# Designing a minibinder against a Mesorhizobium cupin protein

The target is a cupin domain-containing protein from an unclassified Mesorhizobium, and the sequence used may be just one domain of it. The site lies mostly on its β-strands and mixes hydrophobic side chains with polar ones.

Target sequence: MQIAAINGAAELCIFEQWVGPGTGAPTHAHAVEEVLTVIAGEAEMWIDDRRAVLTAGQSLIIPAHCKHGFRNVGSGTLHIHAVLASPIFEASFDGAAEPVKRWTP

Starting 81-residue binder: QLPVYDFGKAKVEVDVRNGEPVLVVTRSAKDEREARTILKLMVLSSIYFRKTARKKGAKKIDFRVEVNGRLVGSKVVDVPQ

This is the structural model for those sequences.
Amino acid sequence: MQIAAINGAAELCIFEQWVGPGTGAPTHAHAVEEVLTVIAGEAEMWIDDRRAVLTAGQSLIIPAHCKHGFRNVGSGTLHIHAVLASPIFEASFDGAAEPVKRWTP
Amino acid sequence: QLPVYDFGKAKVEVDVRNGEPVLVVTRSAKDEREARTILKLMVLSSIYFRKTARKKGAKKIDFRVEVNGRLVGSKVVDVPQ
């Protein structure tokens, strides 16, 4: 599920991810603030060199421009809910020449 | 230390309003700034409470945040059927 500019959102991008064990999001950044919430499972999350394991019912606030990522450290499916303070998903991954964009009109 | 918020520690109750169950989710905060952040997070992450609300027959969730026992913010959201 996603909500973004393509669906008429003016301010927010909202989406969910289901992530298998040992996988996740490699280190990247957004130009806007992001909120990641664990709905089910266990995620190791980081911002720069700071790390924590989050479980169901816990949220991480990621400031704009901060490099971050996460990895499923549990044995089951990790269910993540994400909110970005922009109607367009844009992410700058380490090593990538161009940002990744999603759900643009 | 990462800016982790644990709204899973919220107090969860069922209240009956006009004969209808409402899931009441209450969290304490240290001050009003934190309270506004926690309230936003609970609303944005309302999907986390959705299963519990349905199990209790609640069509609405009332998210509440208190500072020193005083209600400083609340928001009622609908539970999708």

All structures and changes in binding here were predicted, and none was measured. Each mutant was compared with the parent sequence, meaning the best design up to that point.

## The N-terminal loop and the target's strand edge

Given L to Y at position 2 and D to T at position 6, the binder was predicted to bind far worse. Its L2 had nestled among target I47, R50, R51, A52 and L60, while D6 had hydrogen-bonded to target Q58. The mutant had no reliable pose. Tyrosine may have been too bulky, but either change could have been responsible.

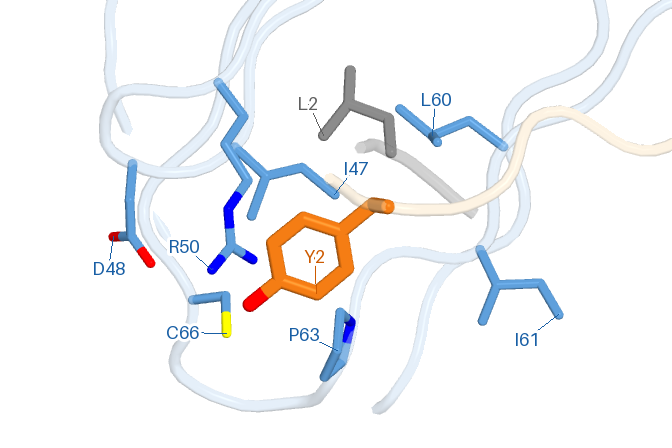
L to Y at position 2 near target I47, R50 and L60, with the old side chain gray, the new one orange and target residues blue. Throughout, dashed lines are the polar contacts of just the one model drawn; the text counts only contacts that most of the models share.

The mutant with Y to F at position 5 and I to A at position 47 bound worse in the model. Binder Y5 had paired its backbone with target S59 and rested on I61, and binder I47, in the first helix, had covered target I39 and H81. No dependable pose emerged, and the lost hydroxyl could not be separated from the lost hydrophobic bulk.

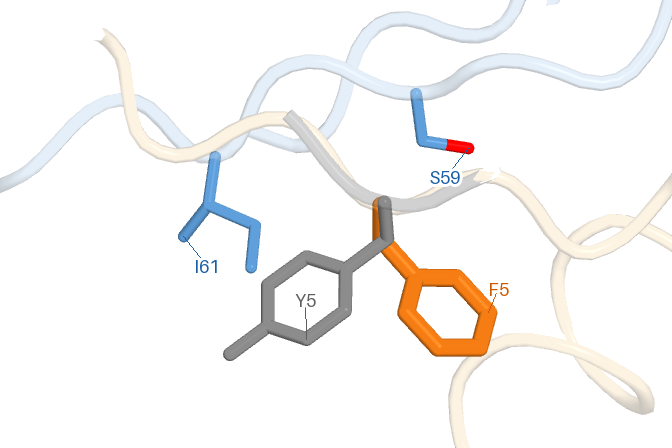
Y to F at position 5, with target S59 and I61.

Changing L to E at position 2 made the binder far less sticky in the prediction. It could no longer be placed with confidence. Leucine's neighbors had included target I47, A52 and L60, and burying a carboxylate there was probably too costly, even with two arginines nearby.

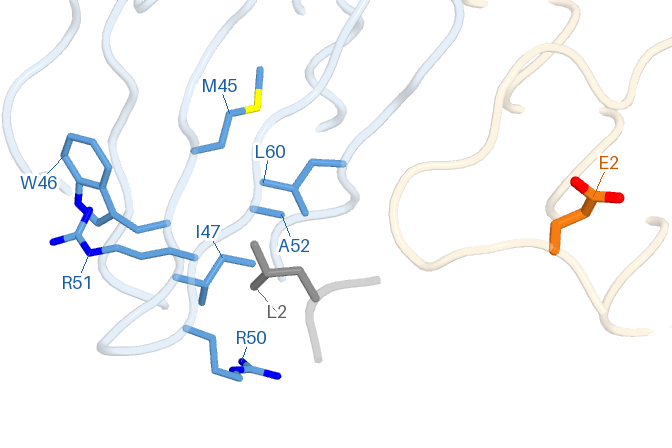
L to E at position 2, laid onto the earlier design's pose, with target I47, R50, A52 and L60.

With G to R at position 8, the binder was expected to bind better. Glycine had only grazed target G57, whereas arginine hydrogen-bonded to T55 and lay against Q58. Its long, polar side chain apparently reached surface that had gone unused. This mutant became the parent sequence.

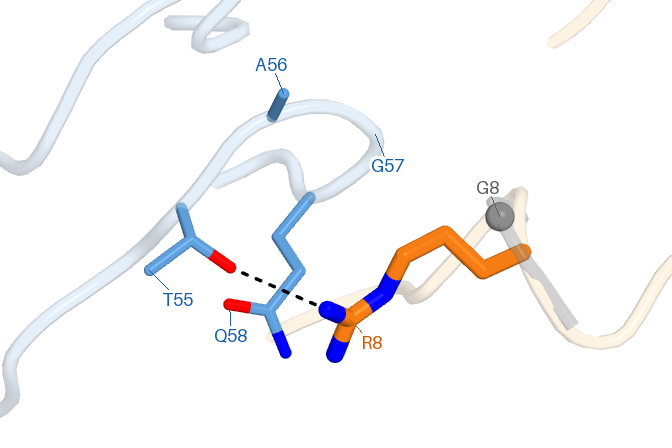
G to R at position 8, with target T55, A56, G57 and Q58.

The mutant carrying F to L at position 7 and I to V at position 47 had about the same predicted binding. Leucine kept the backbone hydrogen bond to target G57 but lost contact with S59, and valine still reached target I39 and H81. Binder D6 also lost its hydrogen bond to Q58. Smaller hydrophobic residues seemed tolerable, but neither was kept.

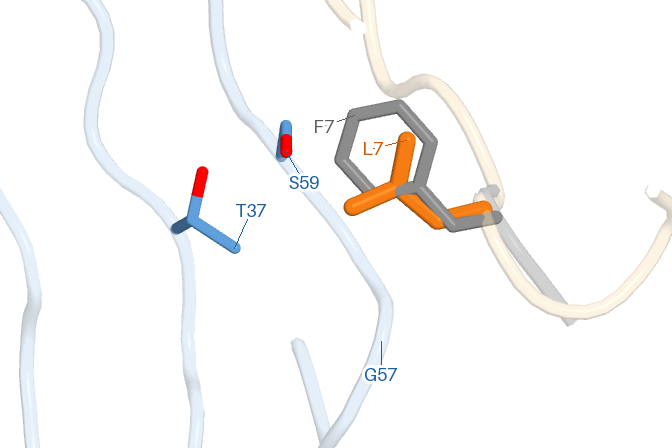
F to L at position 7, with target T37, G57 and S59.

## The helix face and the neighboring loop

Changing L to M at position 44 weakened the computed binding. Leucine had sat against target V83, and methionine touched both V83 and V35, so extra contact did not account for the result. The bond between binder D6 and target Q58 disappeared, but the previous mutant had tolerated that. Methionine's flexibility may have been the cost.

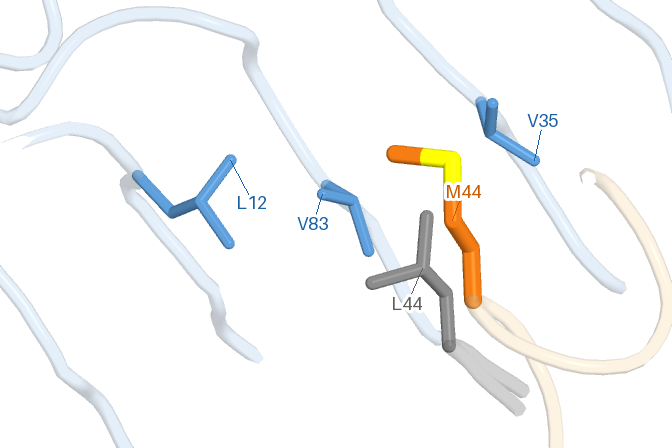
L to M at position 44, with target L12, V35 and V83.

Given P to N at position 3 and L to F at position 41, the binder was likely to bind far worse. Its P3 had lain on target L60 and I61, with a backbone hydrogen bond to I61, and L41 had fitted against V35 and I61. The mutant's pose was uncertain. A crowded ring or a polar group on hydrophobic surface could each explain the loss.

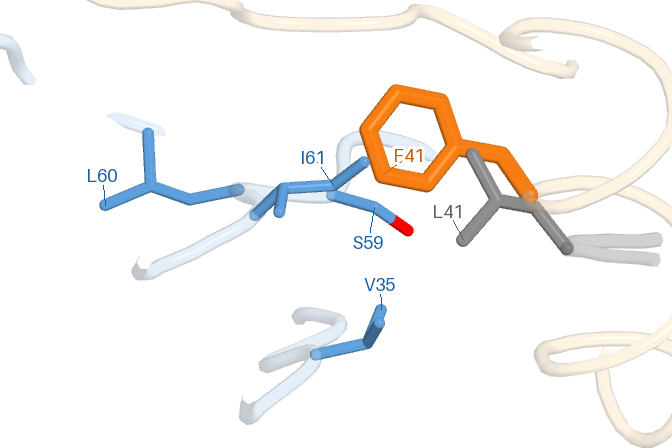
L to F at position 41, with target V35, S59, L60 and I61.

The mutant with I to Q at position 47 was modelled as a weaker binder. Glutamine stayed on target I39 and gained a hydrogen bond to E16, but gave up H81. The new bond apparently did not repay the loss of the hydrophobic cover that isoleucine or valine supplied.

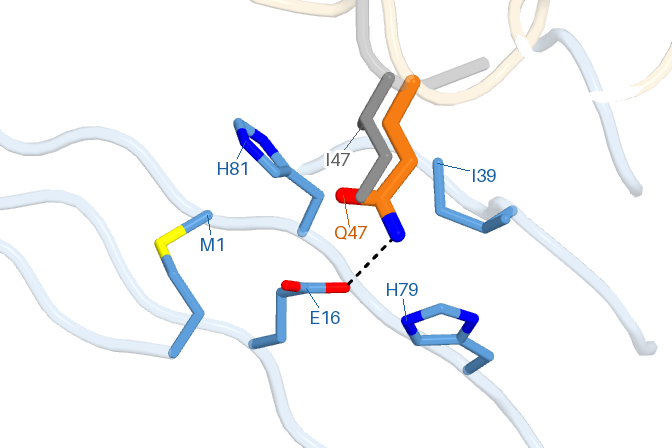
I to Q at position 47, with target E16, I39 and H81.

Changing D to N at position 6 and Y to F at position 48 sharply reduced the predicted stickiness. Binder D6 had bonded to target Q58, and Y48 had rested on A56 and G57. Removing a charge and a hydroxyl sounds mild, yet no trustworthy pose remained, and this mutant could not show which mattered.

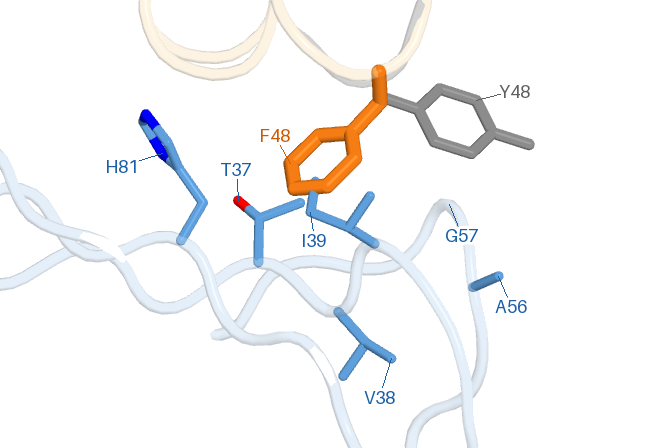
Y to F at position 48, laid onto the earlier design's pose, with target I39, A56 and G57.

With R to Y at position 8 and S to T at position 45, the binder was expected to bind far worse. The changes replaced two hydrogen-bonding residues, binder R8 at target T55 and binder S45 at target T37, and left the pose unresolved. Tyrosine may have lacked arginine's flexible reach, or threonine's extra methyl may not have fitted.

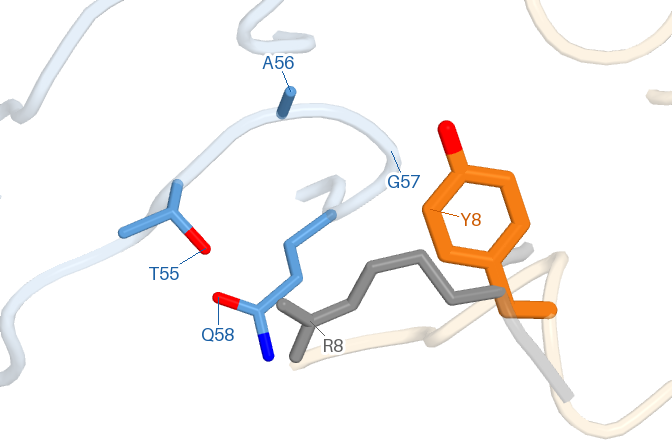
R to Y at position 8, with target T55, A56, G57 and Q58.

## The binder's body and its contact surface

The mutant combining R to M at position 27 and M to L at position 42 bound far better in the model. Neither position, in the second strand and first helix respectively, touched the target consistently before or after. Better packing within the binder was one possible reason, though the contacts offered no explanation. Both changes entered the parent sequence.

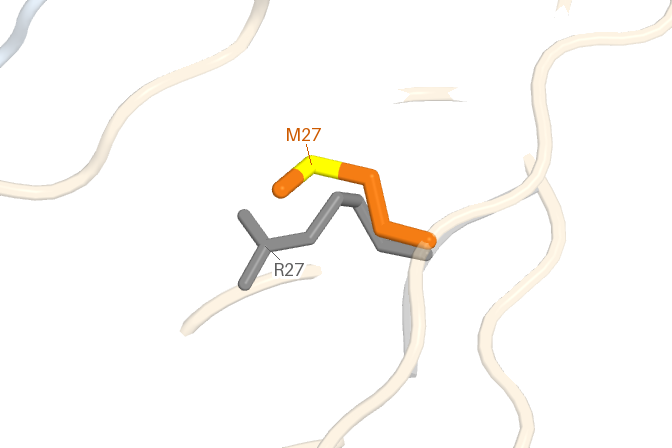
R to M at position 27, with no target residue close enough to draw.

Changing D to L at position 6 left the binder far less sticky by prediction. Aspartate had hydrogen-bonded to target Q58 and packed against it, whereas the leucine mutant had no convincing pose. A purely hydrophobic side chain probably suited this polar neighbor poorly.

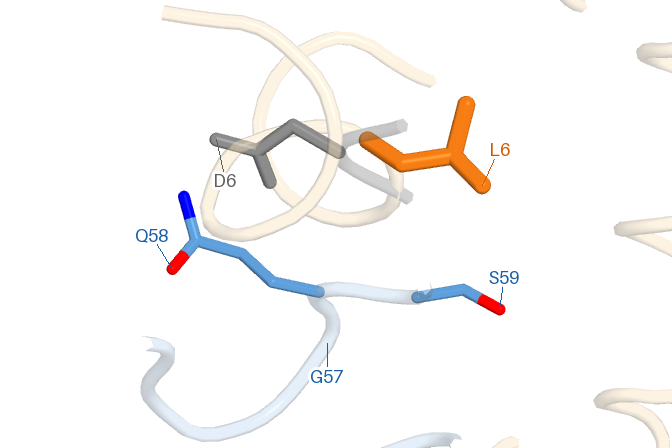
D to L at position 6, laid onto the earlier design's pose, with target G57, Q58 and S59.

Given L to K at position 44, the binder was predicted to bind far worse. Lysine still touched target V83, as leucine had, but presumably brought a charge onto hydrophobic surface. Along with the methionine result, this suggested a preference for a branched, nonpolar side chain.

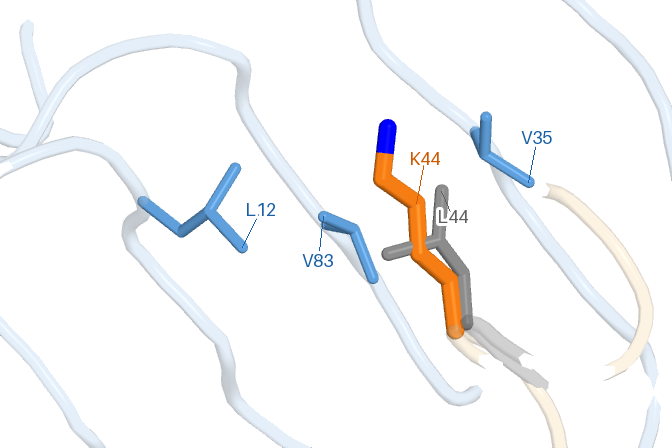
L to K at position 44, with target L12, V35 and V83.

## The N-terminal loop and the periphery

The mutant with P to V at position 3 and D to N at position 6 showed better computed binding. Proline had packed on target L60, while valine only brushed S59 and L60. Asparagine stayed against Q58 without the hydrogen bond. These thinner contacts did not explain the gain, though valine may have suited the extended backbone. Both changes joined the parent sequence. Asparagine's acceptability here cast suspicion on Y to F at position 48 in the earlier pair, although the background had since changed.

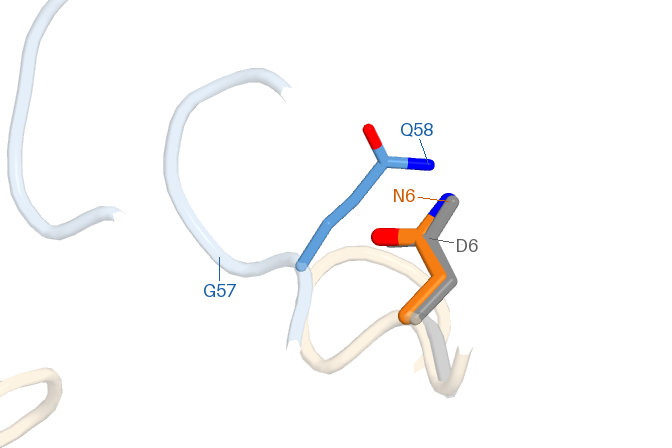
D to N at position 6, with target G57 and Q58.

Changing V to M at position 3 and R to E at position 8 lowered the predicted stickiness. Methionine, like valine, hardly met target S59 and L60. Arginine had by now been hydrogen-bonding to the backbone of target A56, while glutamate merely skimmed A56 and G57. Losing that donor was a plausible cause, though it was not tested alone.

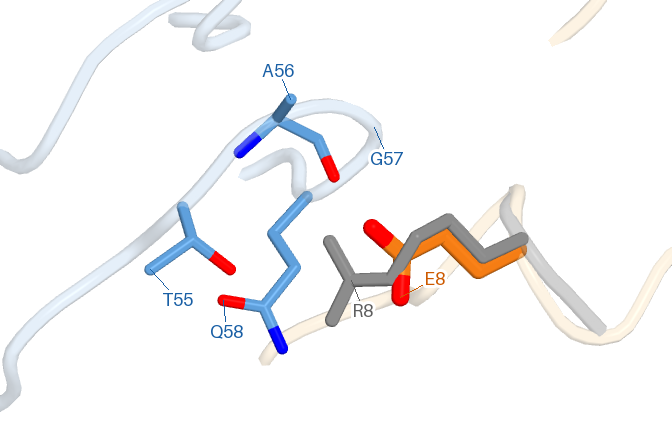
R to E at position 8, with target T55, A56, G57 and Q58.

With V to I at position 3, the binder was expected to bind no differently. Both β-branched residues only grazed target S59 and L60, so the extra carbon seemed to find nothing to grip. Valine stayed.

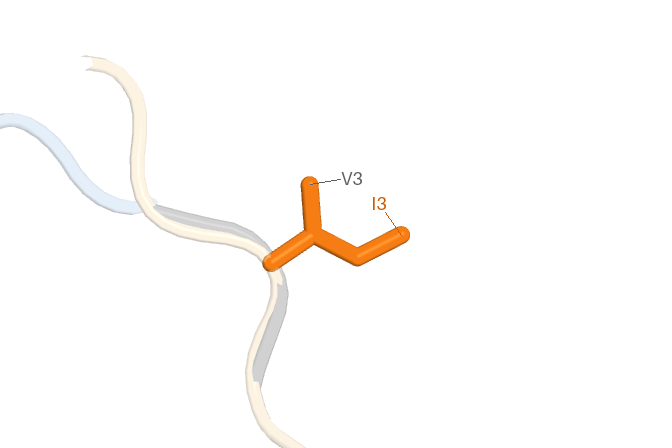
V to I at position 3, with no target residue close enough to draw.

The mutant with Q to S at position 1 bound about as well in the model. Either residue made only glancing contact with target R50, suggesting that this terminal side chain contributed little. Glutamine was retained.

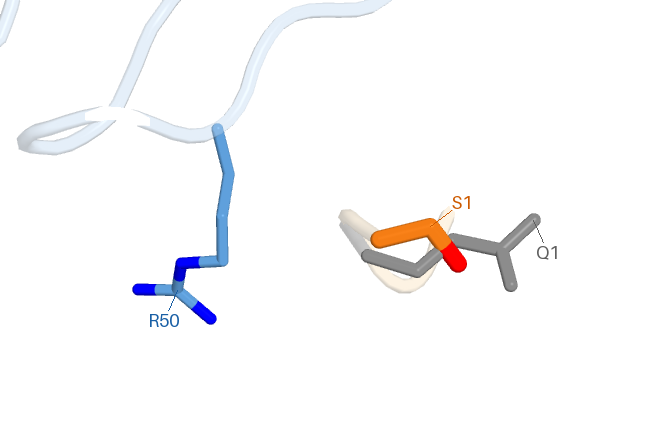
Q to S at position 1, with target R50.

Changing Q to S at position 1 together with K to R at position 59 left the predicted stickiness essentially unchanged. Serine again just brushed target R50, and binder position 59, in a loop, had no lasting target contact either way. A salt bridge appeared between binder K40 and target E33 without evident benefit, and the pair was dropped.

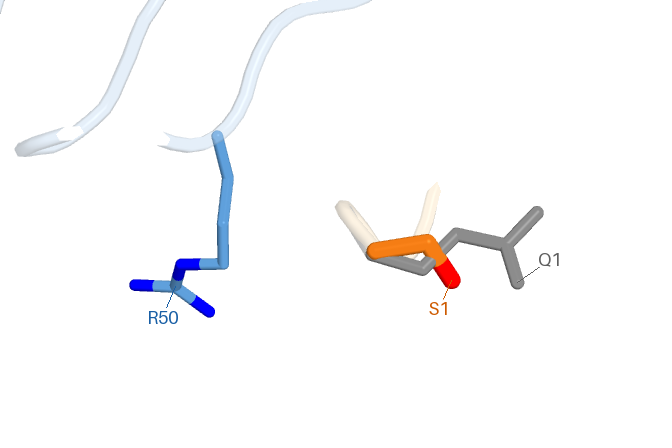
Q to S at position 1, from the double mutant, with target R50.

Given R to K at position 70, the binder was likely to bind much as before. Neither residue at this position in the fourth strand engaged the target steadily, and the swap preserved the charge. The parent sequence stood.

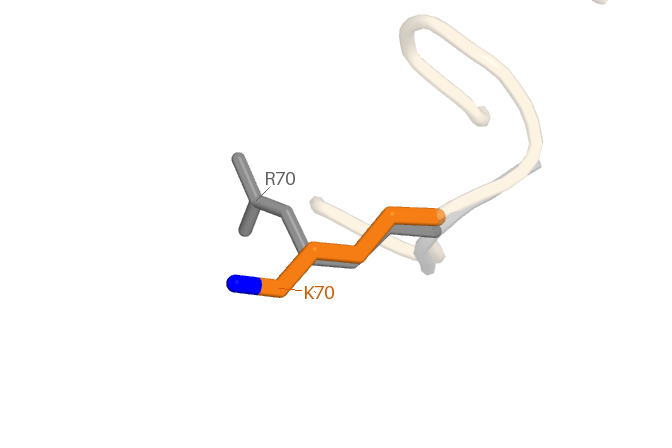
R to K at position 70, with no target residue close enough to draw.

## The whole interface

The best design carried P to V at position 3, D to N at position 6, G to R at position 8, R to M at position 27 and M to L at position 42. It was predicted to bind far better than the starting design, with a confidently modelled interface.

Final sequence: QLVVYNFRKAKVEVDVRNGEPVLVVTMSAKDEREARTILKLLVLSSIYFRKTARKKGAKKIDFRVEVNGRLVGSKVVDVPQ

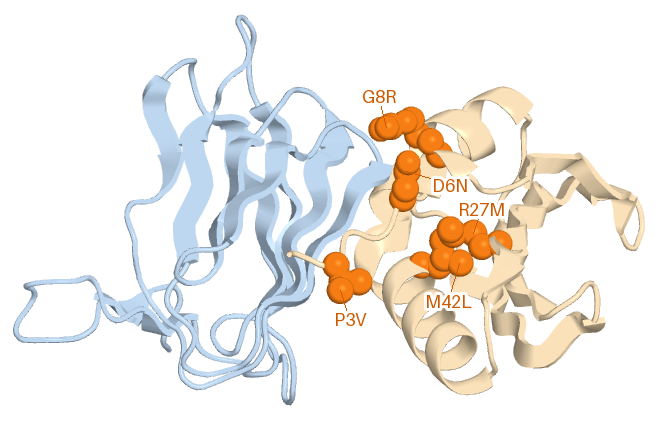
The final complex, with the target pale blue, the binder pale orange and the side chains that differ from the start as orange spheres.

The predictions favored an extended N-terminal segment, with the backbones of binder Y5 and F7 bonded to target S59 and G57. Binder L2 supplied hydrophobic bulk near target I47, A52 and L60, and V4 covered L54 and Q58. Valine or isoleucine suited position 3, a small polar residue suited position 6, and arginine at position 8 reached the target's T55–A56 loop.

On the helix, the favored design placed L41 against target V35 and I61, L44 against V83, a branched hydrophobic residue at position 47 near H81, and Y48 over I39, A56 and G57. The small S45 hydrogen-bonded to T37. Evidence for keeping positions 5, 41, 45 and 48 came only from their contacts and from paired changes. Away from the interface, M27 and L42 were favored as a pair.

The predictions argued against glutamate at position 2, leucine at position 6, lysine or methionine at position 44, and trading hydrophobic packing at position 47 for a hydrogen bond.